# Shaping a minibinder for a Streptococcus mitis mobile element protein

A cysteine, ringed by methionine, leucine and aromatic side chains, sits in a helical face of the mobile element protein from Streptococcus mitis. That face was the target for a 64-residue minibinder with two helices.

Target sequence: MLDRFHIVQHMSRAMSCVRVQIMNQFHRKSHEYKAIKRYWKLIQQDSRKLSDKRFYRPTFRMHLANKEILDKLLSYSEDLKHHYHLYDSCFFTFRIRNRINFSGSLRTI

Starting binder: HISLEEIIEEVKKLLKKVKKYFKKFMKNSGGNGPYRFRKKSKENSEYFFNIAERILEEILEELE

This is the structural model for those sequences.
């Protein structure tokens, strides 16, 4: 039986450990390291809540939305990208499962 | 609208993907670098993939 509160904590912790490990594969003065370190919360935030409003980001010298920053971070490492997409997909299925349990045996969500 | 059958198939596809990436990662021994770094990388990814696999398997059992 899944413990909703502890499963979310475990998954978030697991993703954080992987993120830090991958960040440390880059040199500490590299652009990639600095970008991941500065914007790590975007990786662990619900992707559906990422803003698409653009602001100037000195780190990238570009106007970027949070969604676009995340895409850049994921482009730095295929391992990070694959772990993130599994992470995000797992929360999506867990969220859908919770809606099914709340509504009983609904066939369409 | 997403039907229950579609959700079950998406969970099955995701579970297969998790198992595929887990196997691929374990073959690469957690990447390149010093043994201590590779060991920690392997442990962190094992933790991640084991949790993901467990979550998806339990969800699938509940839906099926």
């Amino acid at each position: 039986m899944l413990d909703r509160f502890h499963i979310v904590q475990h998954m978030s912790r697991a993703m954080s450990c992987v993120r830090v490990q991958i960040m440390n594969q880059f040199h500490r003065k590299s652009h990639e390291y600095k970008a991941i370190k500065r914007y790590w919360k975007l990786i662990q935030q619900d992707s559906r809540k990422l803003s698409d409003k653009r602001f100037y980001r000195p780190t990238f010298r570009m106007h970027l939305a949070n969604k676009e920053i995340l895409d850049k971070l994921l482009s730095y490492s295929e391992d990070l990208k694959h772990h993130y997409h599994l992470y995000d997909s797992c929360f999506f299925t867990f969220r859908i499962r919770n809606r099914i349990n709340f509504s009983g045996s609904l066939r369409t969500i | 609208h997403i039907s229950l059958e579609e959700i079950i198939e998406e969970v099955k596809k995701l579970l297969k993907k998790v198992k595929k990436y887990f196997k691929k990662f374990m073959k690469n021994s957690g990447g390149n670098g010093p043994y201590r770094f590779r060991k920690k990388s392997k442990e962190n990814s094992e933790y991640f993939f084991n949790i993901a696999e467990r979550i998806l398997e339990e969800i699938l059992e509940e839906l099926e």

All structures and binding outcomes here were predicted by computer, not measured. At each step, a script mutated the best design so far, called the template. Mutated residues belong to the binder, and the residues they touch belong to the target.

## Step 1: Glu5→Tyr, Tyr47→Phe, Ala52→Lys

Glu5 had no steady contact, Tyr47 hydrogen-bonded to His10 and lay against Ala14, and Ala52 touched Met11. The variant was a poorer predicted binder, and the model could not place it reliably. Losing the hydroxyl or putting a charge beside greasy Met11 may have been responsible.

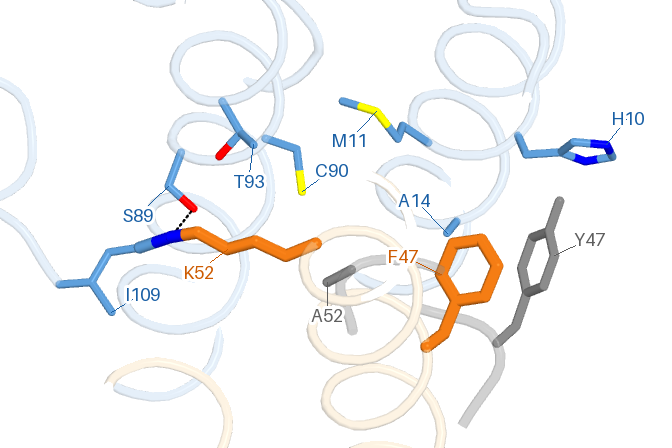
Tyr47→Phe and Ala52→Lys near target His10, Met11 and Ala14, with old side chains gray, new ones orange and target residues blue. Throughout, dashed lines are the polar contacts of just the one model drawn; some don't hold up in repeat predictions, and the text doesn't count them.

## Step 2: Phe49→Ile, Ile55→Val

Phe49 rested on His83 and Leu86, and Ile55 on the target's Ile7 and Met11. This pair was predicted to impair binding, and its pose was uncertain. Both replacements are smaller, so they may have underfilled the interface.

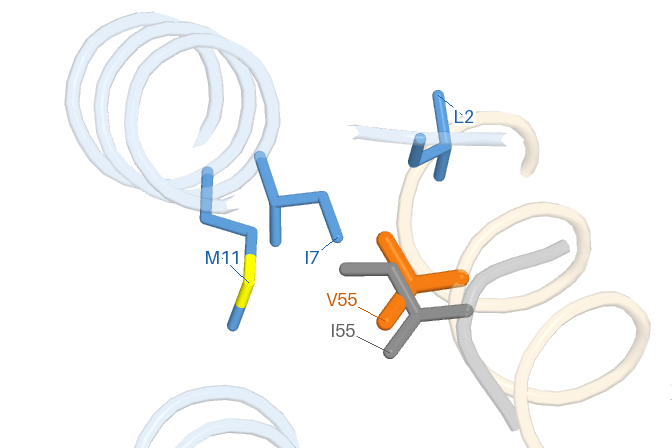
Ile55→Val beside target Leu2, Ile7 and Met11.

## Step 3: Ser3→Asn, Ile55→Arg

Ser3, in the opening loop, grazed Thr108, while Ile55 covered the target's Ile7 and Met11. By the model, the variant was far less likely to bind. No dependable pose emerged, but arginine's charge plausibly suited that nonpolar patch badly.

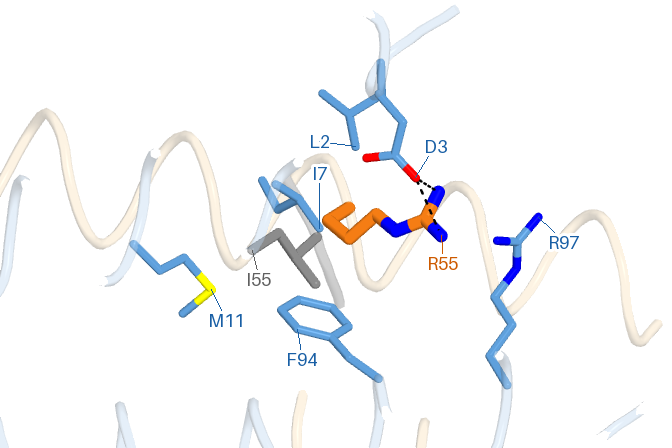
Ile55→Arg with target Ile7, Met11, Phe94 and Arg97.

## Step 4: Glu5→Phe, Lys40→Phe, Glu58→Asp

Glu5 had no regular partner, Lys40 brushed Gln21, and Glu58 brushed Leu2. The combination was predicted to bind more weakly. The new residues stayed peripheral, with Asp58 also grazing Arg4. Binder Glu62 gained a hydrogen bond to Asn101, while binder Lys17 left Leu86. These small changes offered no clear explanation.

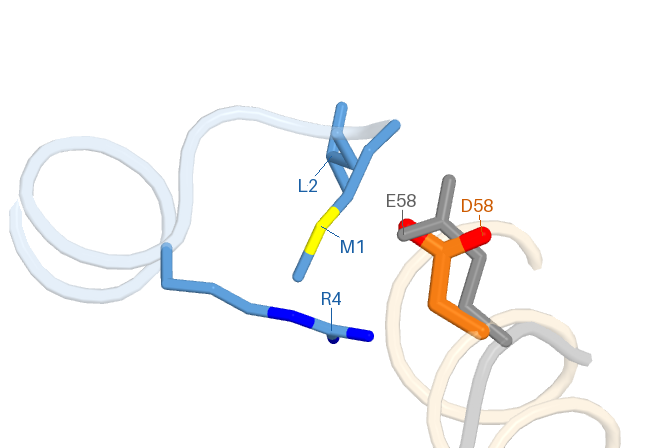
Glu58→Asp near target Met1, Leu2 and Arg4.

## Step 5: Ser3→Tyr, Ser45→Thr, Ile59→Trp

Ser3 skimmed Thr108, Ser45 hydrogen-bonded to His83, and Ile59 nestled against Thr93, Phe94 and Arg97. The mutations were predicted to destabilize the complex, and the binder's position was unclear. Tryptophan may have been too bulky, although all three side chains grew.

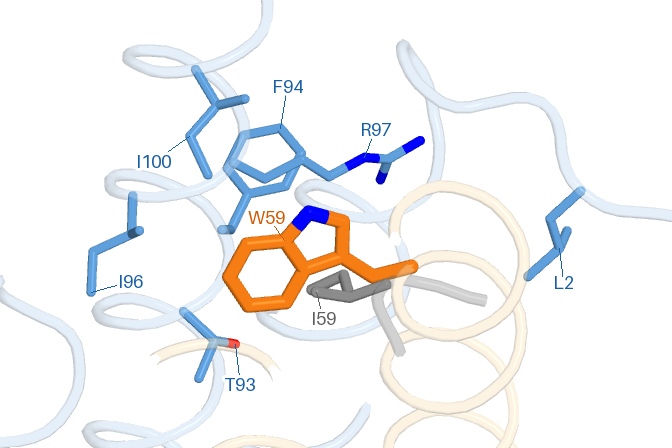
Ile59→Trp among target Thr93, Phe94 and Arg97.

## Step 6: Glu5→Arg, Asn44→Arg

Glu5 had no lasting contact, whereas Asn44 touched Cys17 and hydrogen-bonded to Gln21. The result was a poorer predicted binder. Arg5 found no steady partner, and Arg44 met both of asparagine's neighbors without the hydrogen bond. A long, charged side chain may fit poorly beside Cys17.

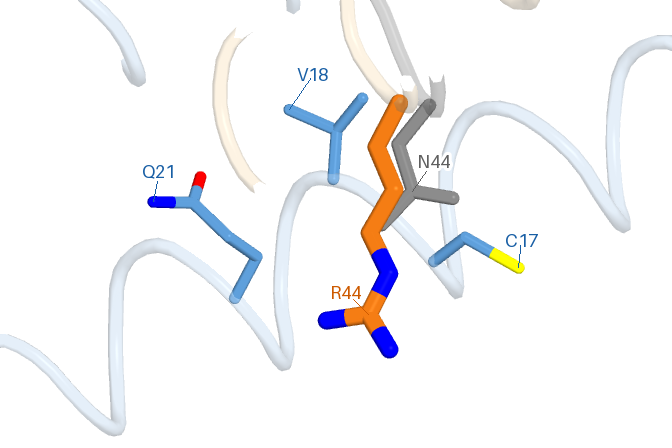
Asn44→Arg beside target Cys17, Val18 and Gln21.

## Step 7: Phe49→Met, Glu62→Asp

Phe49 lay on His83 and Leu86, and Glu62 formed a salt bridge with Arg97. Predicted binding was essentially unchanged, so the template stayed. Met49 kept the same partners and Asp62 bridged to both Arg4 and Arg97, while binder Asn44 lost its bond to Gln21. Preserving hydrophobicity and charge probably made the swaps tolerable.

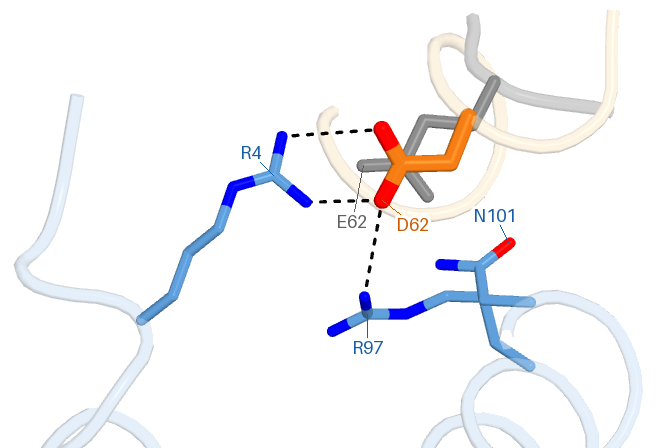
Glu62→Asp with target Arg4, Arg97 and Asn101.

## Step 8: Tyr21→Asn, Lys40→Ser

Tyr21 covered His82 and Leu86, while Lys40 only grazed Gln21. The model made this variant less likely to bind. Ser40 remained marginal, Asn21 reached only Leu86, and binder Val18 lost touch with that leucine. Removing the aromatic ring probably loosened this edge of the interface.

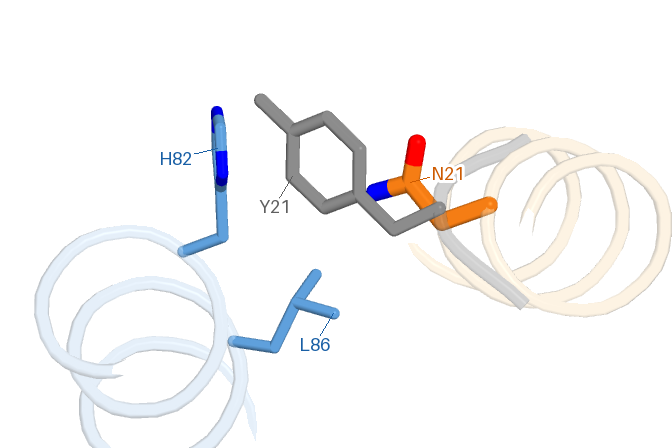
Tyr21→Asn next to target His82 and Leu86.

## Step 9: Val18→Tyr, Ser45→Gly

Binder Val18 leaned on Leu86, and Ser45 hydrogen-bonded to His83. Weaker binding was predicted, with no trustworthy pose. Glycine cannot make that side-chain bond and tends to weaken helices, while tyrosine may have crowded Leu86.

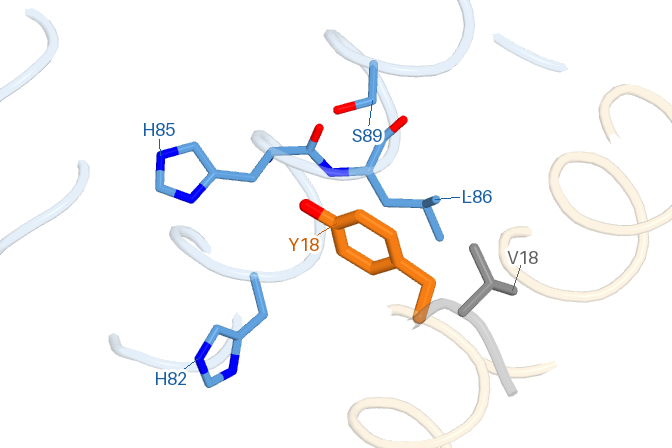
Val18→Tyr near target His82, His85, Leu86 and Ser89.

## Step 10: Ile2→Met, Ile7→Phe

Ile2 made glancing contact with Thr108, and binder Ile7, in the first helix, touched Ile96. The variant was a far better predicted binder and became the template. Phe7 spread across Thr93, Ile96, Ile100 and Ile109, and Met2 formed a backbone-to-backbone hydrogen bond with Ile109. The ring probably filled a hydrophobic hollow while the backbone bond secured the target's tail, though neither mutation was tested alone.

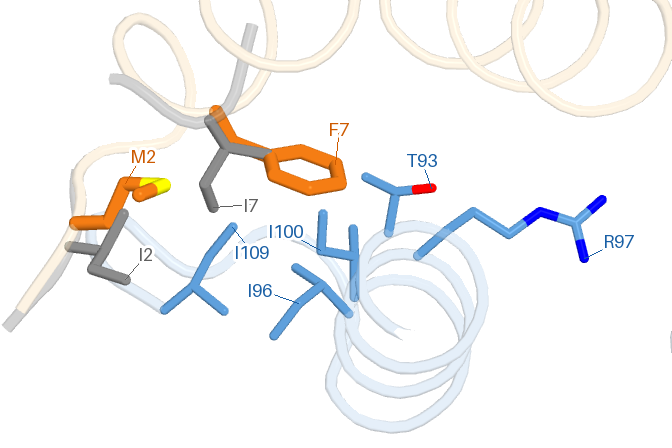
Ile7→Phe and Ile2→Met with target Thr93, Ile96, Ile100 and Ile109.

## Step 11: Phe48→Trp, Ala52→Tyr

Phe48 sat deep among the target's Met11, Ala14, Met15, Val18, His83, Leu86 and Tyr87, while Ala52 just reached Met11 and Cys90. The pair was predicted to impair binding. Trp48 retained only Ala14, Val18 and His83. Tyr52 hydrogen-bonded to His83 and met Tyr87 and Cys90, but binder Ser45 lost its bond to His83 and binder Phe49 left Leu86. Two enlarged side chains probably overfilled the groove.

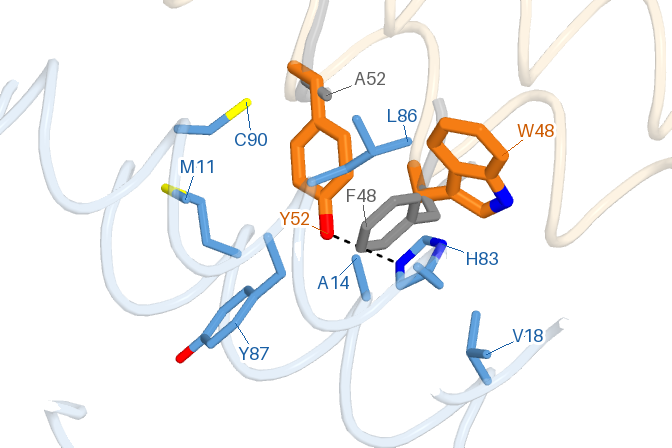
Phe48→Trp and Ala52→Tyr among target Met11, Ala14, His83, Tyr87 and Cys90.

## Step 12: Tyr21→Asn, Ile59→Tyr

Tyr21 rested on His82 and Leu86, and Ile59 on Thr93 and Arg97. Binding was predicted to be much weaker, and no reliable pose was found. Asn21 and a ring at position 59 had each appeared in a setback before, so both may have contributed.

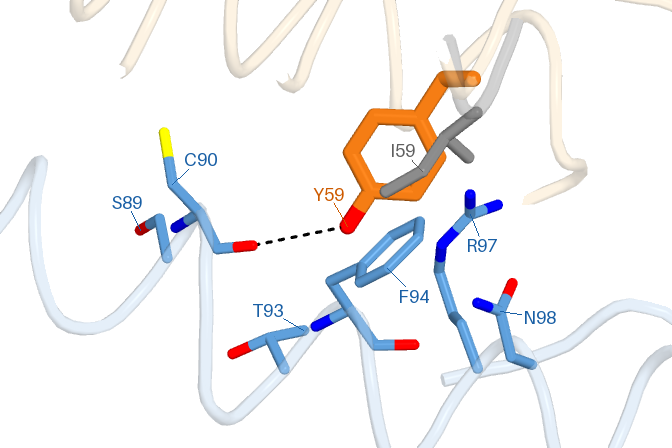
Ile59→Tyr near target Thr93, Phe94 and Arg97.

## Step 13: Val18→Ala, Ser41→Ala

Binder Val18 touched Leu86, and Ser41 touched Gln21. These trims were predicted to destabilize the complex greatly. The binder shifted, and although Ala18 still met Leu86, Ala41 had no steady partner. Binder Leu14 left Cys90 and binder Tyr21 left Leu86, suggesting that one or both original side chains helped seat the helices.

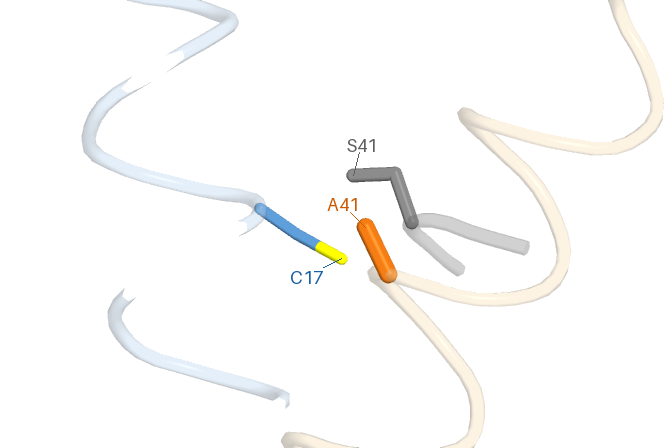
Ser41→Ala near target Cys17, with the template laid onto the variant's pose.

## Step 14: Arg54→Phe, Leu63→Phe

Arg54 grazed Met1, and Leu63 lay against Ile100. The variant was about as likely to bind, by the model, and was not kept. Phe54 met the target's Leu2 and Ile7, and Phe63 added Arg97, but binder Phe7 lost Ile109. Gains and losses may have cancelled.

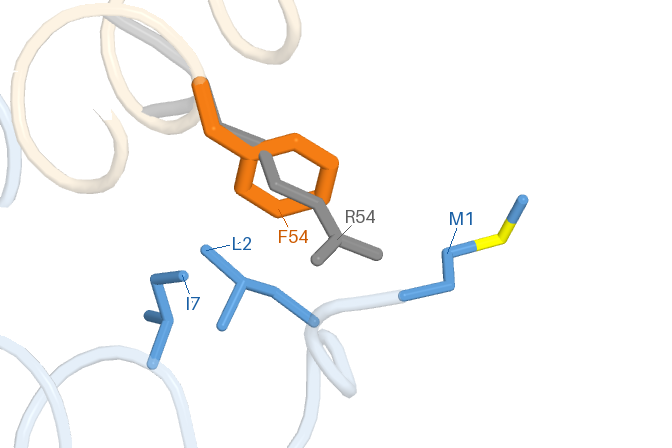
Arg54→Phe beside target Met1, Leu2 and Ile7.

## Step 15: Phe22→His, Lys40→Arg, Asn44→Leu

Phe22 had no steady contact, Lys40 brushed Gln21, and Asn44 touched Cys17 and hydrogen-bonded to Gln21. The trio was predicted to improve binding and became the template. His22 had no regular partner either, Arg40 settled against Gln21, and Leu44 covered Cys17 and Gln21. Like arginine in step 6, leucine gave up the hydrogen bond, but its compact, nonpolar, helix-friendly side chain may have compensated. Its share of the gain was not isolated.

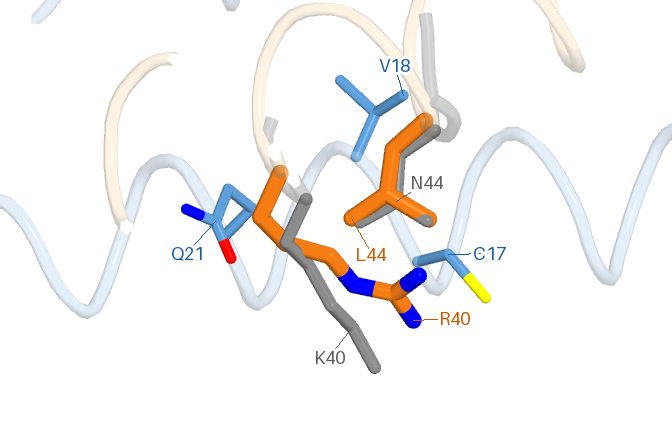
Asn44→Leu and Lys40→Arg with target Cys17, Val18 and Gln21.

## Step 16: Ala52→Leu, Ile55→Leu

Ala52 touched Met11, and Ile55 touched the target's Ile7 and Met11. This variant was predicted to bind more tightly and was carried forward. Both leucines kept those partners and reached Cys90, with Leu52 adding Leu86 and Leu55 adding Phe94. Binder Phe48 gave up Met11 and Leu86, while binder Glu62 gained a salt bridge to Arg4. The leucines probably filled the space around Cys90 without the charge or bulk tried earlier.

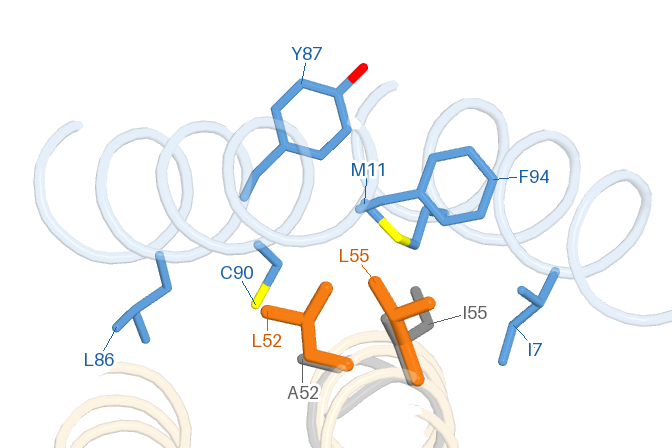
Ile55→Leu and Ala52→Leu among target Ile7, Met11, Leu86, Cys90 and Phe94.

## Step 17: Leu4→Val, Glu9→Gln

Leu4 skimmed Ile100 and Leu106, and Glu9 had no steady partner. Predicted binding hardly moved, and the template stood. Val4 met Arg107 and formed a backbone hydrogen bond with it, Gln9 stayed unengaged, and binder Glu62 lost its bridge to Arg4. The changes perhaps offset each other.

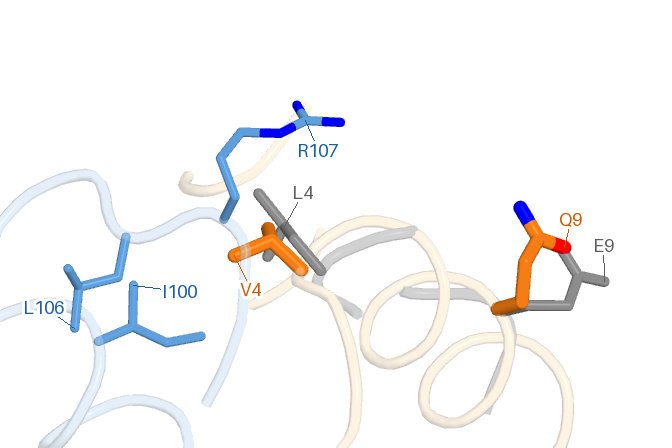
Leu4→Val and Glu9→Gln, with target Ile100, Leu106 and Arg107.

## The resulting design

The best design came from step 16 and carried Ile2→Met, Ile7→Phe, Phe22→His, Lys40→Arg, Asn44→Leu, Ala52→Leu and Ile55→Leu. It was a far better predicted binder than the start, with a confidently modelled interface.

Final binder: HMSLEEFIEEVKKLLKKVKKYHKKFMKNSGGNGPYRFRKRSKELSEYFFNILERLLEEILEELE

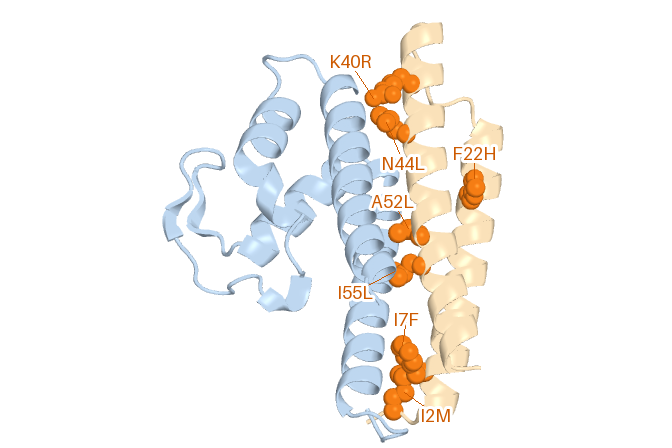
The final complex, with the target pale blue, the binder pale orange and side chains that differ from the start as orange spheres.

## What this target wants

The predictions favor well-fitted hydrophobic side chains around the target's Met11, Leu86 and Cys90: phenylalanine at binder position 48, phenylalanine or methionine at 49, leucine at 52 and 55, and isoleucine at 59. The largest predicted gain paired binder Phe7, against Ile96, Ile100 and Ile109, with binder Met2, bonded to the tail's backbone.

At the edges, they favor keeping binder Val18 and Tyr21 near Leu86, Ser41, Leu44 and Arg40 beside Gln21, Ser45 on His83, Tyr47 on His10, and an acid at 62 facing Arg4 and Arg97.

They argue against charge at binder positions 44, 52 and 55, rings at 52 and 59, tryptophan at 48, and smaller side chains at 18, 21 and 55. Because mutations always came in groups, each single-position preference is an inference.